Q: The target is shikimate kinase from Micrococcales, with this sequence: MTDAASTTSTSSTARPLAVLTGPPGAGKSSVGAALARRRGVDLLDTDALVEQRAGISVPEIFVEQGEEAFRALERTAVADALAGHDGVVSLGGGAILDPHTQELLAGHRVVFLDVSLRYAAKRSGFDQGRPLLALNPRGQWLQLMEQRRPIYERLAWLRVDTDEKDVEQIVDEIADRLAADGSGRGERTGE

The starting minibinder is: MSEEEYQKRKRIVEKFFEQLKAEGYLDEHTEEEQEEMKEALVRNKNFHLIFSDGLHALLQFLKKQ

Structure prediction before any mutation:
């Protein structure tokens, strides 16, 4: 029969098919959902997991409990996703800032969904309407990317330029790279 | 958008603007401009994306000015 130690050590064989990273406006959720559908696996969005566990939305956590509370929940959700989810994992944009998360991502198929300011603004809506521009969201996005880009690039197994592409084109690129990785192994045995 | 979701978003935006106002980030904006900003945020299709990492990063940037 099973015992707790045996069940625990043998049941945790999952590793994510792919982990999506990238700044706000890169399309992580849309691309993640489409990739998961194409591969017949589930998407685990770490922001959604944080919301599920907290019982309130991410915006509510930020404004009511503060950044430190959100980052603590985020770190735990990411660690759990990487340890237990075998489908697609989508990370919140700032998740890679945590050094422990960076260590956990080593060896994973990390896909950096790269995007320019123009397309990020269009997709996310952070600069729609003149009142939102008063908060300098374009400048903030550029400074965010200046600080984060070296980390996104260092962690990436695959970088995808998402400008001028729809979701299916982006998924095609990811799927092609995944197939190339597995095709090398399969072709050695099936030729 | 449902009335329940609208009121939830309005509550979030109001609390966010209380923080911005307390930090002095809105001193150069009239009450009318502020209400226009709030409504634009509440009705934005990408509300949850804006009120996750993007606006958090903006708030941190403003605090370091």
């Amino acid at each position: 029969m099973t015992d707790a130690a045996s069940t625990t050590s043998t049941s945790s064989t999952a590793r994510p098919l792919a982990v999506l990273t990238g700044p706000p406006g890169a399309g992580k959720s849309s691309v993640g959902a489409a990739l998961a559908r194409r591969r017949g696996v589930d998407l685990l969005d770490t922001d959604a997991l944080v919301e599920q566990r907290a019982g309130i939305s991410v915006p509510e956590i930020f404004v009511e409990q503060g950044e430190e509370a959100f980052r603590a929940l985020e770190r735990t959700a990411v660690a759990d996703a990487l340890a237990g989810h075998d489908g697609v994992v989508s990370l919140g944009g700032g998740a890679i800032l945590d050094p422990h998360t960076q260590e956990l991502l080593a060896g994973h198929r990390v896909v950096f969904l790269d995007v320019s300011l123009r397309y990020a603004a269009k997709r996310s809506g952070f600069d729609q309407g003149r009142p939102l521009l008063a908060l300098n969201p374009r400048g903030q996005w550029l400074q965010l990317m200046e600080q984060r880009r070296p980390i996104y690039e260092r962690l990436a197994w695959l970088r995808v330029d998402t400008d001028e592409k729809d979701v299916e084109q982006i998924v095609d690129e990811i799927a092609d790279r995944l197939a190339a990785d597995g095709s090398g192994r399969g072709e050695r045995t099936g030729e | 958008m449902s009335e329940e979701e609208y009121q939830k978003r309005k509550r979030i935006v109001e609390k966010f603007f209380e923080q911005l106002k307390a930090e002095g980030y809105l001193d150069e904006h009239t009450e009318e401009e502020q209400e226009e900003m709030k409504e634009a945020l509440v009705r934005n299709k990408n509300f949850h994306l804006i009120f996750s990492d993007g606006l958090h990063a903006l708030l941190q940037f403003l605090k370091k000015q």

What is the site like?

A: On the target, V58, P59, F62 and V63 form a hydrophobic patch among the acidic D47, E51, E60, E64 and E67. Another stretch runs from the A134–N136 loop into a helix bearing P137, Q140, Q143, L144, Q147 and R148. The site also includes R71, G94, R123 and S124. All structures and binding effects discussed here are computed predictions, not measurements.

Q: The first trial edits the binder with H48K/H56E. What do those histidines touch?

A: They sit in helices 3 and 4, but the starting design has no reliable pose to read contacts from. The pair is predicted to improve binding and becomes the parent, the best design so far, on which further edits are made. Binder K48 lies against target V58 and P59 and forms a salt bridge with E51. That plausibly helps, while binder E56 sits near the like charge of target E67, but neither edit is tested alone.

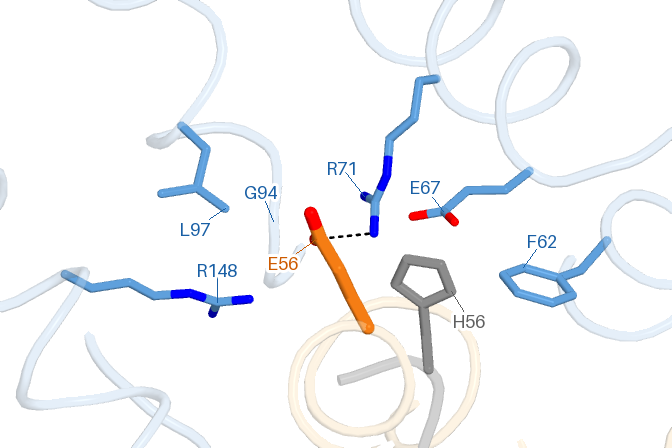
H56E near target E67, R71 and R148, with the old side chain gray, the new one orange and target residues blue. Here and below, any dashes link polar atoms that lie close in one sampled model; a bond that most other predictions lack is treated as absent in the text.

Q: What about F16L/L41I?

A: Binder F16, in helix 1, rests on target V63; binder L41, in helix 2, has no steady target contact. Computed binding goes up sharply, making this the new parent. The edited positions' contacts stay the same, but others shift. Binder K45 reaches target S124, binder D53 trades target P24 and G93 for L144, and the backbone of binder L55 hydrogen-bonds to target E67. Binder H29 leaves target A134. Repacking may seat the binder better, though either edit could be responsible.

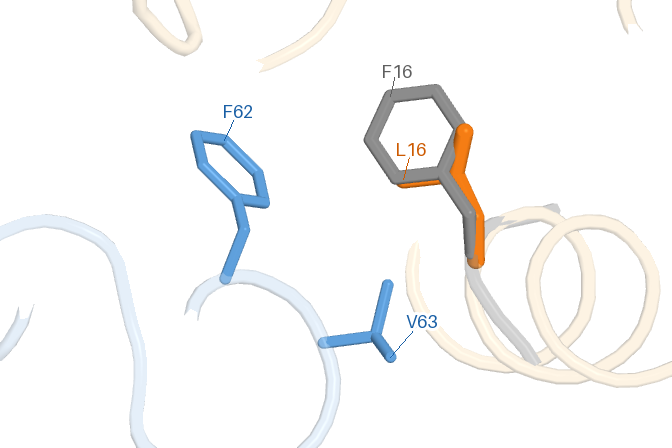
F16L beside target F62 and V63.

Q: How does Q60Y/K63Y fare?

A: Binder Q60, in helix 4, contacts target Q140 and Q143, hydrogen-bonding to the latter. Binder K63, in a loop, only grazes target A134, L135 and N136. The variant scores far below the parent and has no dependable pose. A bulky ring may fit poorly among the glutamines, but the two edits cannot be separated.

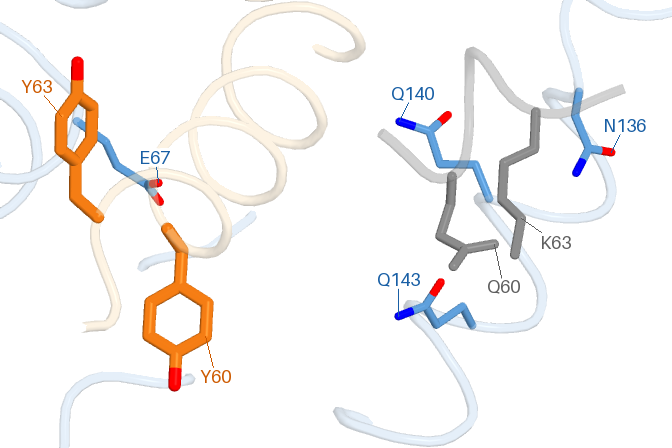
Q60Y/K63Y laid onto the parent's pose, near target N136, Q140 and Q143.

Q: And F47S?

A: Binder F47, in helix 3, lies against target P59. Serine is predicted to destabilize the complex greatly, and no clear binding arrangement emerges. Aromatic rings stack well on proline, and a small polar side chain probably leaves that surface uncovered.

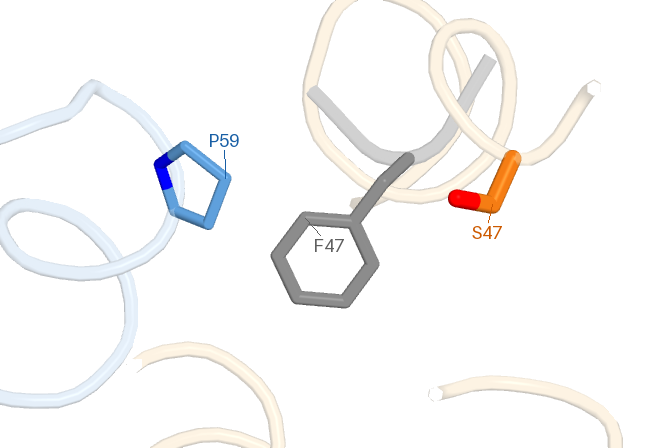
F47S beside target P59.

Q: What does K15F do?

A: In helix 1, binder K15 leans on target V63. Predicted binding is much weaker with phenylalanine, and the binder's placement becomes uncertain. Lysine can offer valine a flexible hydrocarbon stem while its charge suits the acidic surroundings; a rigid, neutral ring likely cannot fill both roles.

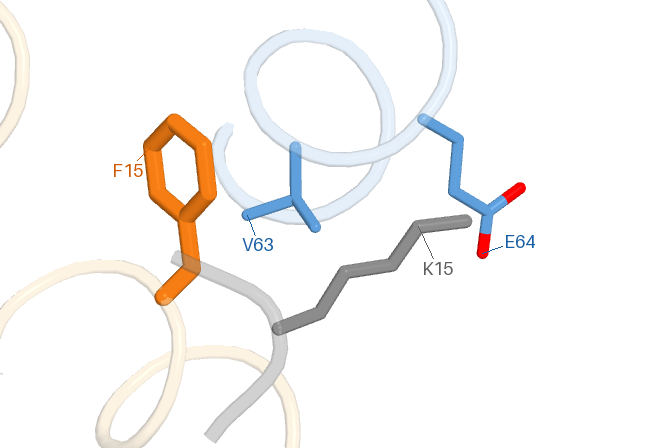
K15F near target V63 and E64.

Q: What happens with L62F?

A: Binder L62, in helix 4, just brushes target L135. Computed binding is essentially unchanged, so the parent stays. The ring meets target L135 more fully, but added contact here apparently brings little net benefit.

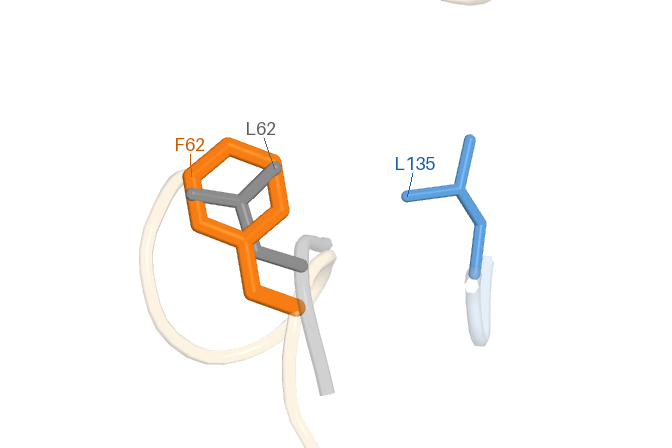
L62F beside target L135.

Q: How about F47L?

A: This replaces the binder ring on target P59 with an aliphatic side chain. The edit is predicted to impair binding severely. Leucine still touches that proline, and binder A40 gains target L132, but binder A57 loses its backbone hydrogen bond to target Q140. Taken with F47S, this suggests that the position needs the ring's size or flat face as well as hydrophobicity.

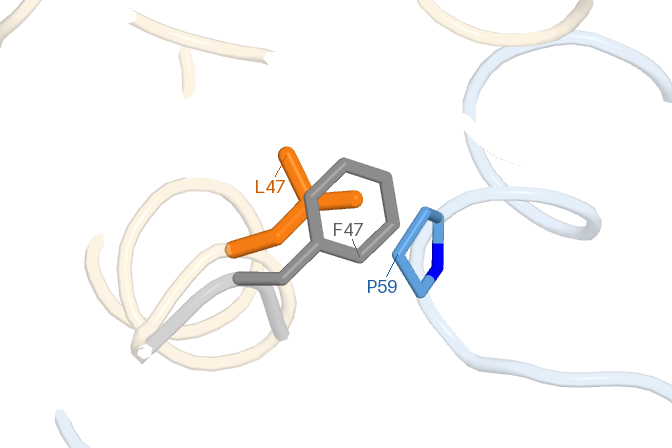
F47L beside target P59.

Q: And F51L?

A: Binder F51, a turn further along helix 3, nestles against target P59 and F62. Computed binding goes down steeply, with no trustworthy pose for the variant. Leucine probably cannot span the proline and the neighboring aromatic ring as phenylalanine does.

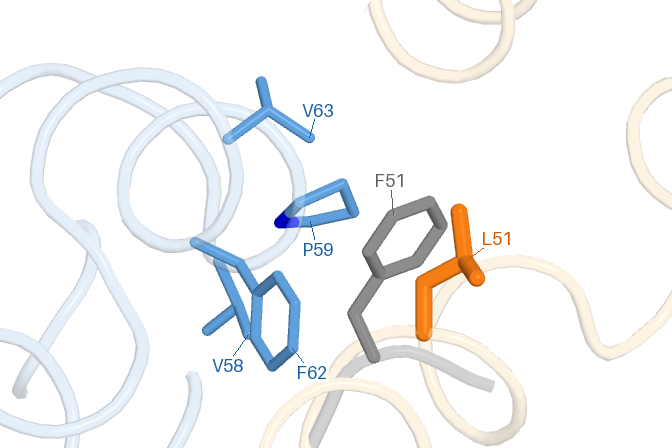
F51L laid onto the parent's pose, with target V58, P59, F62 and V63.

Q: What comes of K45W?

A: From a loop, binder K45 touches target S124 and hydrogen-bonds to the backbone of R123. Tryptophan scores far below the parent. It contacts both target residues and bonds to the S124 backbone, yet binder D53 loses target L144, and binder A57 and Q60 lose target Q140. Accommodating the large ring may pull the binder off that target helix.

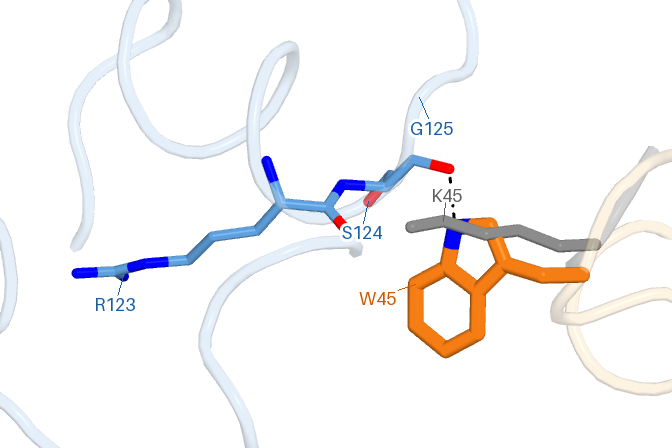
K45W near target R123, S124 and G125.

Q: What about L16G/K45R?

A: Binder L16 covers target V63, while binder K45 meets target R123 and S124. Together the edits are predicted to destabilize the complex badly, leaving the pose unresolved. Glycine removes a hydrophobic side chain and tends to loosen helices, a plausible cause, but arginine may contribute despite keeping the charge.

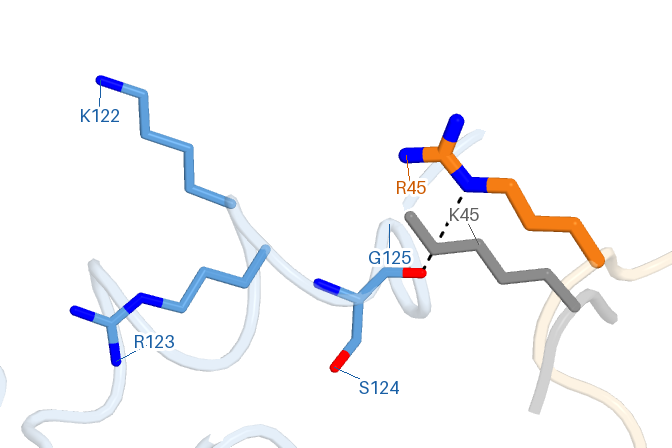
K45R near target K122, R123, S124 and G125.

Q: How does M37Q/Q60S compare?

A: Binder M37, in helix 2, touches target L135, and binder Q60 engages target Q140 and Q143. Predicted binding is far weaker. Binder Q37 moves to target L132 and L133, bonding to the latter's backbone, and binder S60 hydrogen-bonds to target E67. Binder K45 also loses its bond to target R123. The new polar contacts seem a poor exchange for the original packing, though each edit's share is unknown.

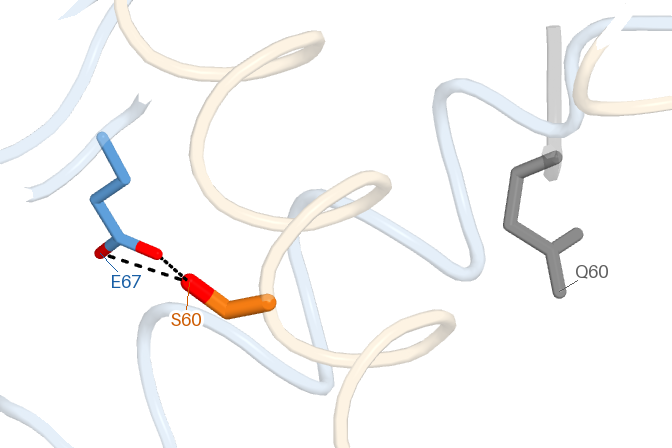
Q60S near target E67, with the parent laid onto the variant's pose.

Q: And K45E/F61Y?

A: Besides the lysine by target R123 and S124, this changes binder F61 in helix 4, which sits against target L135, P137 and Q140 and shares a backbone-to-backbone hydrogen bond with N136. Computed binding goes down. Binder E45 has no lasting target contact, and binder Y61 keeps the packing without the backbone bond. Binder D53 also leaves target L144. Any of these losses could matter.

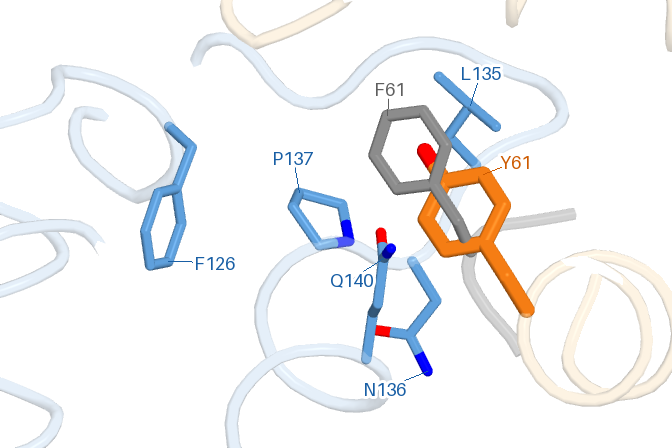
F61Y among target L135, N136, P137 and Q140.

Q: What does E33L do?

A: Binder E33, in helix 2, makes no consistent contact with the target. Leucine is predicted to impair binding greatly. It reaches target A134, while binder D53 shifts from target L144 to G93 and binder Q60 stops packing against target Q143. The new hydrophobic contact may draw the binder into a less favorable position.

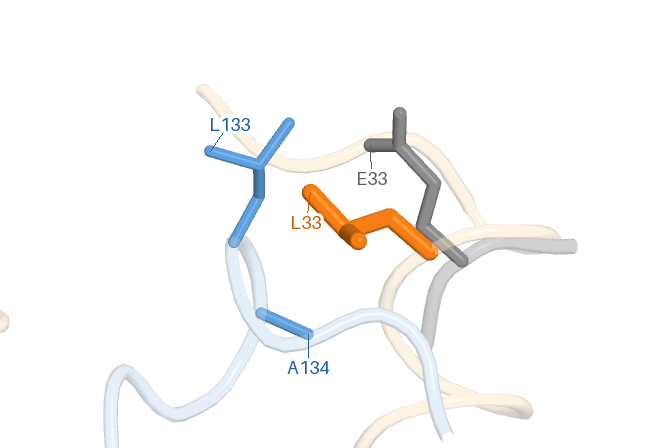
E33L near target L133 and A134.

Q: What happens with N44V?

A: Binder N44 is a loop residue without a regular target partner. The variant scores about level with the parent and is not carried forward. Valine finds no partner either. Elsewhere, binder E36 and I41 gain target A134 and L135 respectively, and the backbone of binder D53 bonds to target R71. Binder M37 loses target L135, and binder K45 loses target R123 and S124. These exchanges may roughly cancel.

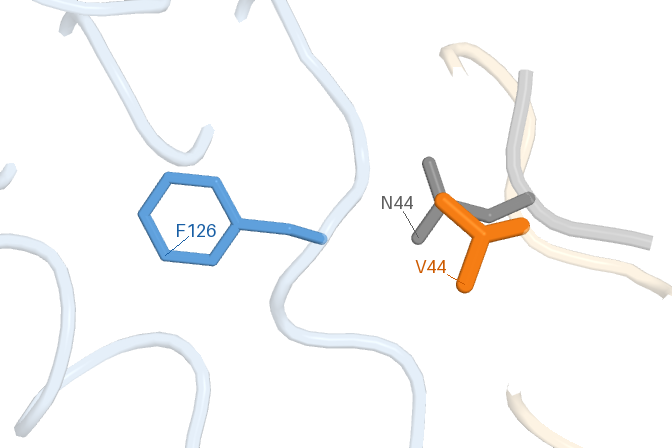
N44V with target F126.

Q: How about K45Y?

A: Again this replaces the binder lysine next to target R123 and S124. Predicted binding is much weaker. Tyrosine lies against target S124 and F126, and binder L49 gains target P24. However, binder M37, K48 and D53 lose their packing with target L135, E51 and L144 respectively. As with tryptophan, a ring here seems to make local contacts at the wider interface's expense.

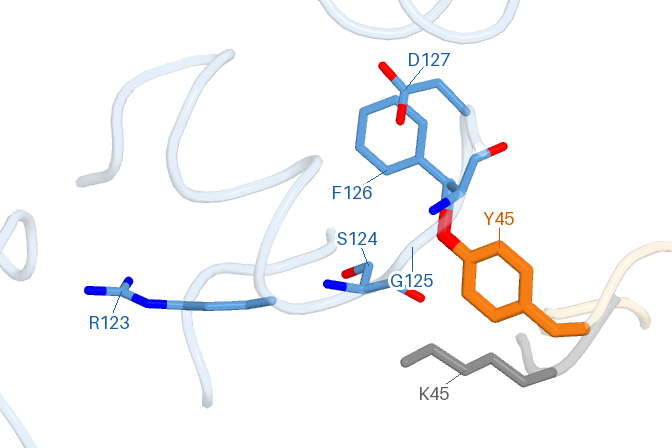
K45Y near target R123, S124 and F126.

Q: And F61L?

A: Binder F61 rests on target L135, P137 and Q140, with its backbone bonded to that of N136. Leucine is predicted to stabilize the complex, and the edit is kept. It preserves all those contacts, including the bond missing in the tyrosine variant, so contacts alone do not explain the gain. A smaller side chain may simply fit more comfortably.

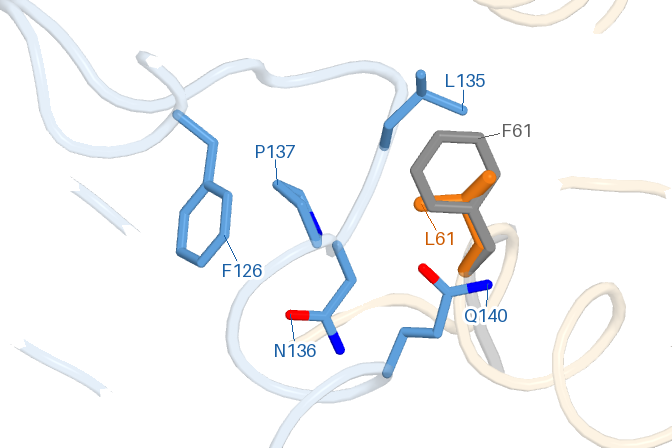
F61L among target L135, N136, P137 and Q140.

Q: Which design ranks highest overall?

A: The one carrying F16L/L41I/H48K/H56E/F61L, which scores far above the start and has a confidently predicted interface: MSEEEYQKRKRIVEKLFEQLKAEGYLDEHTEEEQEEMKEAIVRNKNFKLIFSDGLEALLQLLKKQ

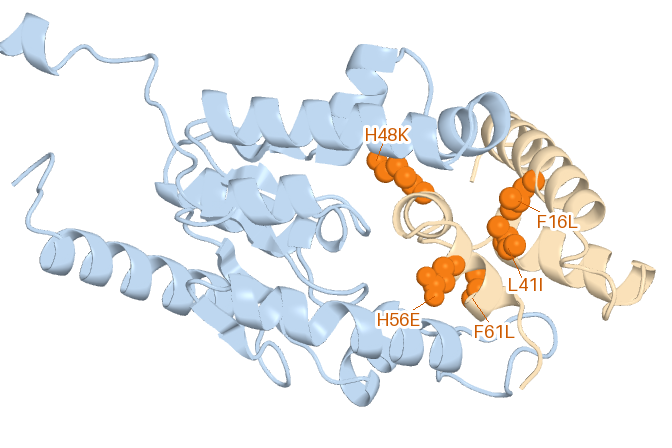
The whole final complex, with the target pale blue, the binder pale orange and side chains that differ from the start as orange spheres.

Q: What does this target want from a binder?

A: The predictions favor close coverage of target P59, F62 and V63. Binder positions 47 and 51 prefer phenylalanine, with leucine a poor substitute at either, while binder I12, K15 and L16 gather around target V63. Complementary charges border this packing: binder K8, K48 and D53 form salt bridges with target E60, E51 and R148 respectively.

Around target L135, the favored design places nonpolar binder M37, A40 and L61, and at 61 leucine outranks phenylalanine. Binder Q60 lies along target Q140 and Q143, and binder S52 and E56 hydrogen-bond to target D47 and Q147. Contact between binder D53 and target L144 also looks worth preserving, since its loss repeatedly accompanies weaker predicted binding.

The predictions disfavor aromatic replacements for binder K15 and K45, and leucine for binder E33. Glycine at binder position 16 and replacements for binder Q60 are suspect too, though they appear only in paired edits. Above all, they argue against gaining a local contact at the cost of established ones elsewhere.